# Binding a mixed surface on a bacterial nucleotidyltransferase domain

This site posed a problem of mixed chemistry, because exposed hydrophobic side chains lay among charged ones. Covering the first kind is usually favourable, while stripping water from the second is costly unless a polar partner replaces it. The target was a bacterial nucleotidyltransferase domain-containing protein, and the binder was a 68-residue minibinder. All structures and binding effects here are model predictions, and experiments might show otherwise.

Target sequence: MQQHDDLQTALALLFDNVPTGSKVSLFGSRARGGARVKSDHDFLVIEPRVRDCFAEMVRLSSLLGSALIPADILVLSESTFQRWRREPNSLANHAWREGRIYESVA

Starting binder: MEEFEHEGYRVVLIREGDRLRFQVYRGGRLVPEYIIASPEEERTLRRLLSPKHIRDFLRFLSAEAARQ

Modelled complex:
């Protein structure tokens, strides 16, 4: 099982296919602690602007699926992310507090 | 037609031939509406409406629709 390679591949694909300035956070299941249960990846993608949130979720999920990386993708604009990062128990707040936000470096 | 409520959102799914109409309401007002025209879109929709993601999904759709 090459879960580490899949994560790096997924991040590279996402950053190559989203606008400059986008951020990606991994969330969801963490069935580790000795278990080798493979689970889908859950990504929060934060884009500077989002015209069609659901269409973008489908597009990015399809991108990873074609590379054989099953993933659930949630997409949010930067402005909405910044507004919600202060809301307790929101996914945005969790991503912001834990500092697990990946950014593309030009 | 499938219809259910989740945390102040009302979700309506209407099968129209080979297409699925997906509607989200908040406070009685239609927030976004999508026409789901492919099996891939429908599979993605169903995964995001699962208990795991539904709260964040509906909130994201609502927030981004309000921004235009």

The binder's fourth strand and first helix covered target F54, M57 and V58. A loop faced the target's acidic D42 and D72, and the second helix ran across target L74, L76 and W84. Each step was made on the current lead, initially the starting design, and compared with it.

## 1. K52→D and R55→L

Binder K52→D and R55→L together sharply reduced predicted binding. K52, in the loop, had formed a salt bridge with target D42, and R55, in the second helix, had hydrogen-bonded to the backbone of target N89. The variant could not be placed reliably. Aspartate might repel D42 and leucine's side chain cannot hydrogen-bond, so either change could have been responsible.

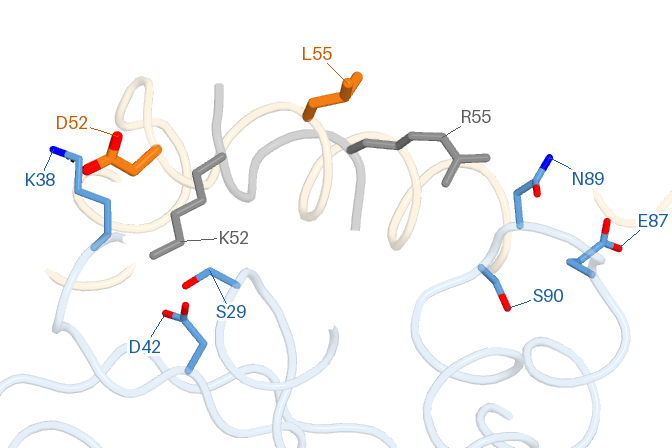
K52→D and R55→L near target D42 and N89, with old side chains gray, new ones orange and target residues blue. These views use one predicted model apiece and draw its polar contacts as dashes; the text follows the consensus of the predictions, so the two can differ.

## 2. R59→F and F60→P

With R59→F and F60→P in the second helix, the binder fell far behind in the prediction. R59 had lain against target W84 and paired with target E87, while F60 had touched a hydrophobic patch including target M57, L74 and L76. No dependable complex emerged. Proline tends to break helices and phenylalanine cannot form a salt bridge, but their effects were not separated.

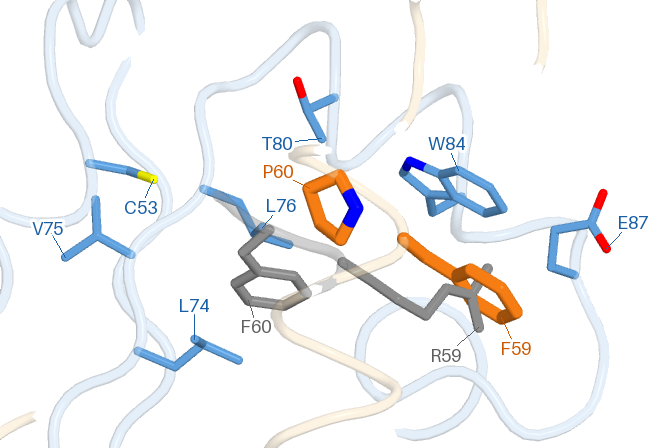
R59→F and F60→P with target L74, L76, W84 and E87.

## 3. L45→I

Binder L45→I underperformed badly in silico. The leucine, in the first helix, had rested on target F54, and the variant's position was uncertain. Isoleucine is equally large but branches nearer the backbone, which may have disturbed the helix or its fit against the ring.

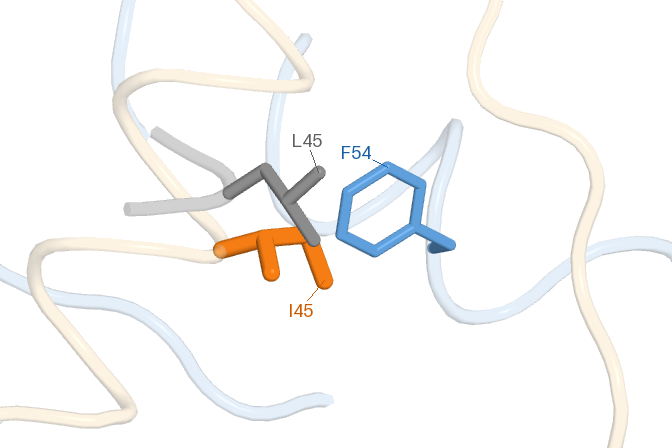
L45→I beside target F54.

## 4. A63→M

A63→M, in the binder's second helix, was predicted to diminish binding greatly. Methionine kept alanine's contact with target W84 and added a backbone hydrogen bond with target R83, and binder E64 gained contact with target T80. However, binder L48 lost target M57 and binder R59 no longer lay against W84. The long side chain may have displaced its neighbours.

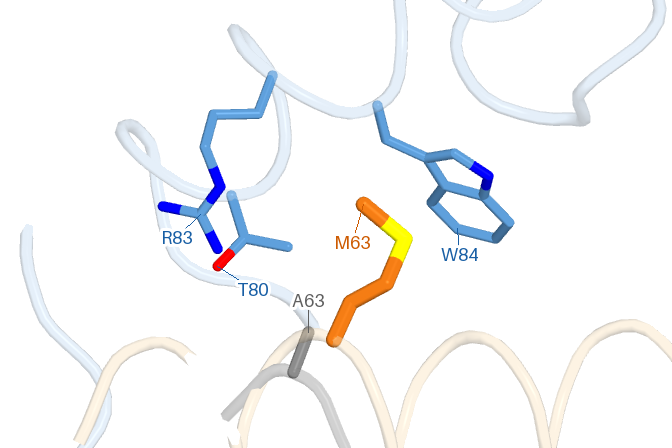
A63→M among target T80, R83 and W84.

## 5. E40→D

Binder E40→D left predicted binding essentially unchanged and was not kept. From the first helix, glutamate had hydrogen-bonded to target S62, which the shorter aspartate only grazed. A hydrogen bond appeared between binder Y34 and target D52. Either it compensated, or the S62 bond had been worth little.

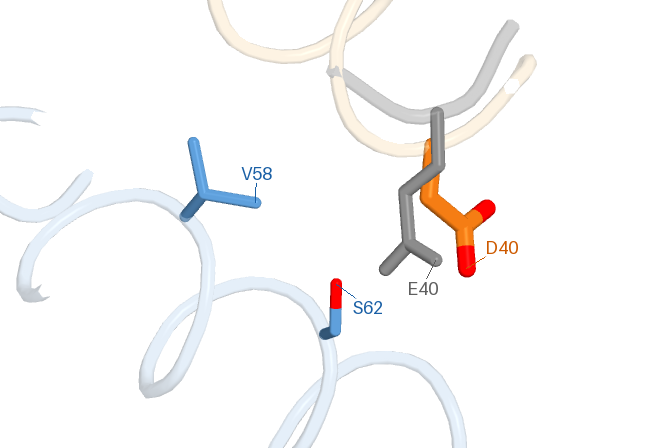
E40→D near target V58 and S62.

## 6. R47→D

The modelled interaction got much weaker with binder R47→D. This first-helix arginine had formed salt bridges with target D40 and D72. Aspartate lost both and brought its own negative charge close to D72, so attraction had probably turned into repulsion.

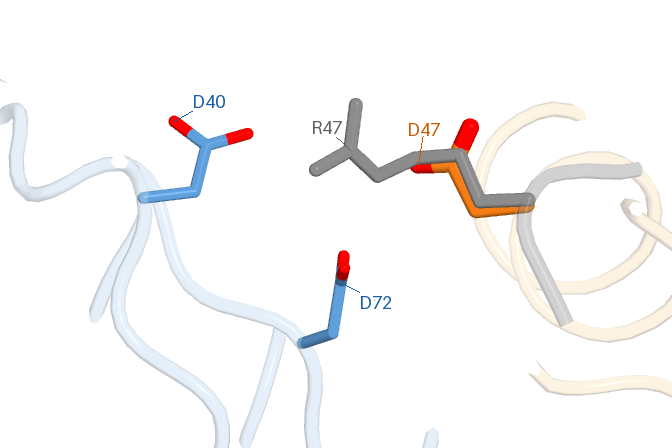
R47→D facing target D40 and D72.

## 7. A63→D

Binder A63→D outperformed the starting design in silico and became the current lead. Aspartate retained alanine's contact with target W84, hydrogen-bonded to it as well, and formed a salt bridge with target R83. Elsewhere, binder D56 gained a hydrogen bond to the backbone of target L91, while binder F60 lost target M57. The contrast with methionine suggested that a short, acidic side chain suited this spot beside an arginine better than hydrophobic bulk.

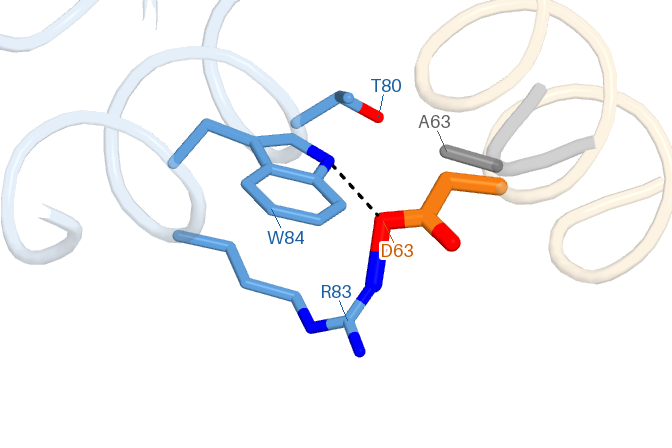
A63→D with target T80, R83 and W84.

## 8. Y34→D and E41→Q

Predicted binding dropped steeply when binder Y34→D was combined with E41→Q. Y34, on the fourth strand, had covered target F54, whereas aspartate made no lasting contact. In the first helix, glutamine kept E41's contact with target V58 and also reached F54. Binder I35 and L48 came against F54 as I36 left it, and binder F57 lost target L74. Removing the aromatic ring may have unsettled this cluster, though neither change was tested alone.

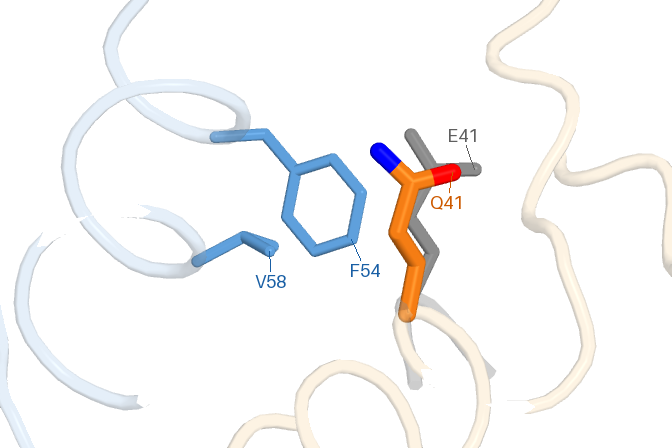
E41→Q beside target F54 and V58.

## 9. H53→Q and E64→V

The binder carrying H53→Q and E64→V came out far behind in the prediction. H53, in the loop, had touched target F27 and hydrogen-bonded to target D72. E64, in the second helix, had hydrogen-bonded to target S77 and T80. Valine could not replace those bonds and glutamine lacks histidine's ring, but without a trustworthy pose the cause stayed open.

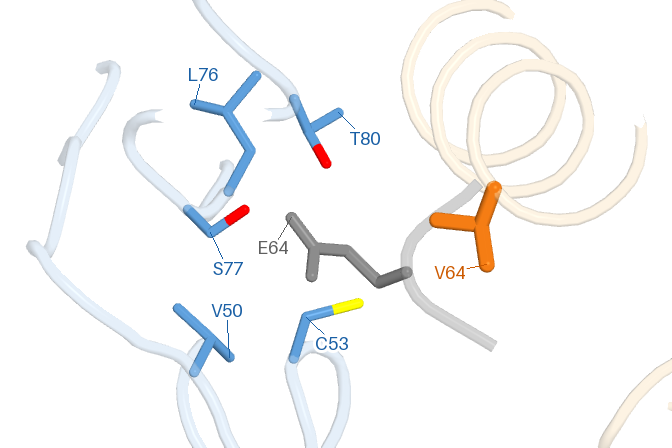
E64→V, laid onto the earlier design's pose, near target C53, L76, S77 and T80.

## 10. L48→Y

Binder L48→Y greatly reduced predicted binding. From the first helix, leucine had nestled against target M57 and L74. The tyrosine variant found no reliable placement, perhaps because its rigid ring and hydroxyl were too large or too polar for that space.

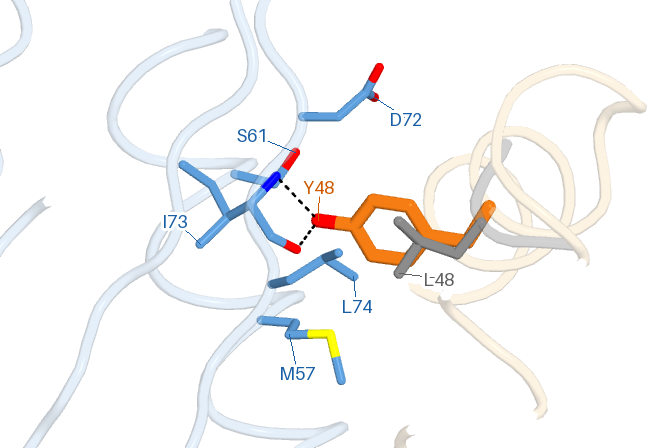
L48→Y near target M57, D72 and L74.

## 11. D56→N

D56→N, in the binder's second helix, made the modelled interaction far weaker. Asparagine still touched target L91 but lost aspartate's hydrogen bond to its backbone. Binder L48 also lost target L74, and binder R59 lost a hydrogen bond to the backbone of target N89. Since the two side chains are similar in size, the carboxylate itself probably mattered.

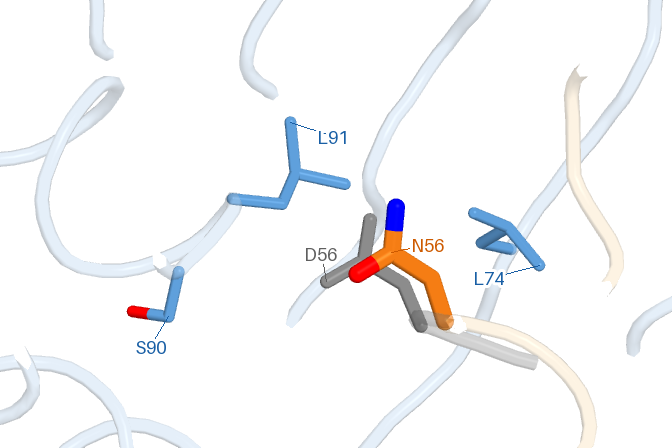
D56→N with target L74, S90 and L91.

## 12. I36→F

Binder I36→F underperformed the current lead by a wide margin in silico. Isoleucine, on the fourth strand, had touched target F54. Two aromatic rings can pair well, but this variant gave no convincing complex, possibly because the larger side chain crowded the others around F54.

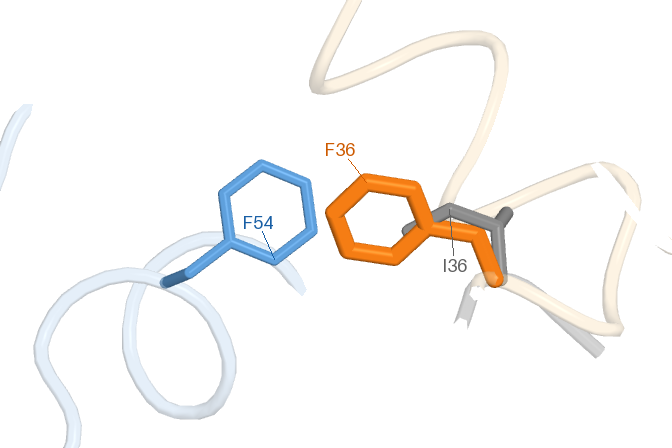
I36→F next to target F54.

## 13. R55→Y and F60→H

Binder R55→Y and F60→H were together predicted to diminish binding severely. R55 had only brushed target N89, and tyrosine found no stable partner. F60 had touched target L44, L74, L76, W84 and L91, of which histidine kept just L76. Binder R59 also lost its bond to N89. A polar ring on a hydrophobic patch was a plausible cause, although tyrosine may have contributed.

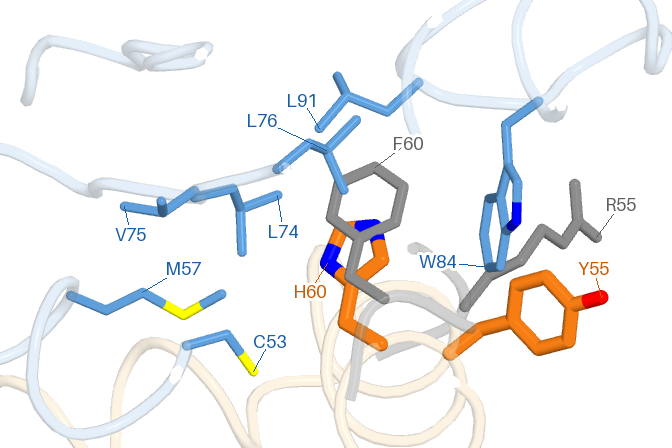
R55→Y and F60→H, with target L74, L76, W84 and L91.

## 14. D56→Q and Q68→E

With binder D56→Q and Q68→E, predicted binding was heavily reduced. D56 had bonded to the backbone of target L91, and the C-terminal Q68 to the backbones of target V50 and R51. The variant's pose was unreliable. The result agreed with a preference for aspartate at 56, but glutamate at 68 also removed a side-chain hydrogen-bond donor.

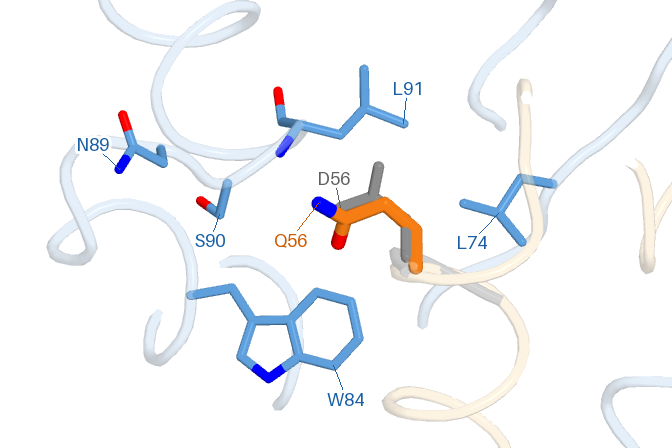
D56→Q near target N89, S90 and L91.

## 15. R59→K

Binder R59→K came out behind in the prediction. Lysine preserved the charge and the contact with target W84, but lost arginine's hydrogen bond to the backbone of target N89. The bond from binder D56 to target L91 went too. Arginine's longer reach and extra donors probably suited this position better.

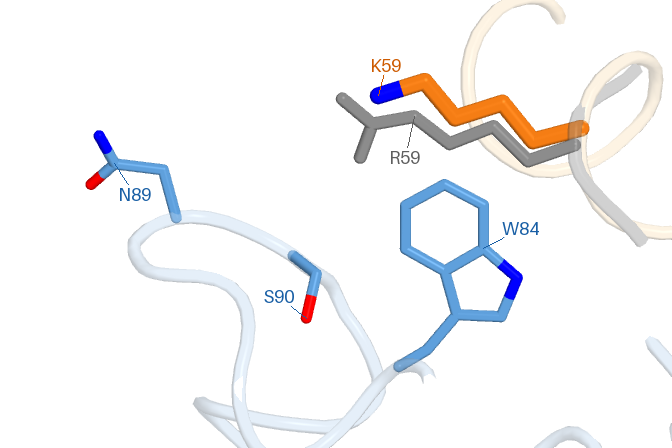
R59→K beside target W84, N89 and S90.

## 16. F60→I and E64→Q

Binder F60→I and E64→Q were jointly predicted to boost binding, and both were kept. Isoleucine held on to target L74, L76 and W84, exchanging L44 and L91 for C53 and M57. Glutamine gave up the hydrogen bonds to target S77 and T80, touched target D52 and bonded to the backbone of target C53. Binder R59 regained its salt bridge with target E87, while the bonds to target S62, N89 and L91 disappeared. The second helix seemed to have settled differently, and neither change could be credited alone.

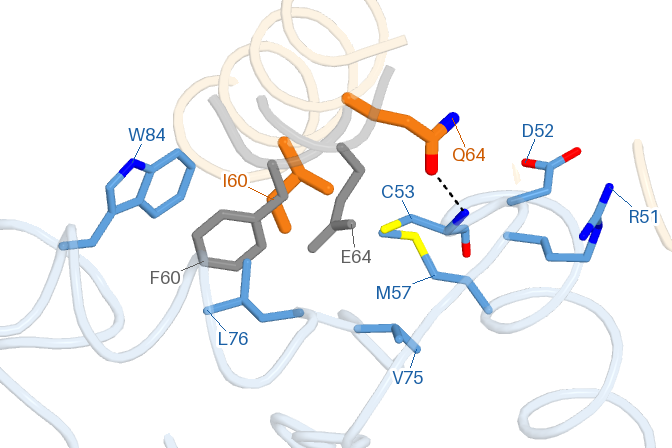
F60→I and E64→Q among target D52, C53, M57, L76 and W84.

## What this target wants from a binder

The best design carried F60→I, A63→D and E64→Q. It outperformed the start in silico, with a confidently predicted interface.

Final binder: MEEFEHEGYRVVLIREGDRLRFQVYRGGRLVPEYIIASPEEERTLRRLLSPKHIRDFLRILSDQAARQ

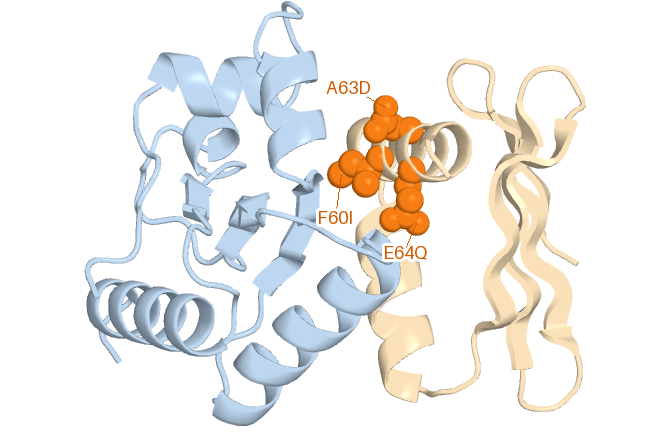
The whole final complex, with the target pale blue, the binder pale orange and the side chains that differ from the start as orange spheres.

The predictions favoured closely fitted hydrophobic side chains in the centre. Binder Y34, I36, L45 and F57 surrounded target F54, while binder L48 and I60 covered target M57 and L74. Position 60 worked with phenylalanine or isoleucine, the latter tested only alongside Q64.

Around that centre, the predictions favoured complementary charges. Binder R47, K52 and H53 met the acidic patch of target D40, D42 and D72. Binder R59 paired with target E87, and the short, acidic D63 with target R83. Aspartate was preferred at binder position 56, although its absent L91 hydrogen bond in the final design left the reason uncertain. Binder position 40 tolerated either acid.

The models argued against larger rings at binder positions 36 and 48, isoleucine at 45, an acid at 47, asparagine at 56, lysine at 59 and methionine at 63. Proline or histidine at 60 and acids at 34 or 52 were also suspect, though each was tried only with a second change.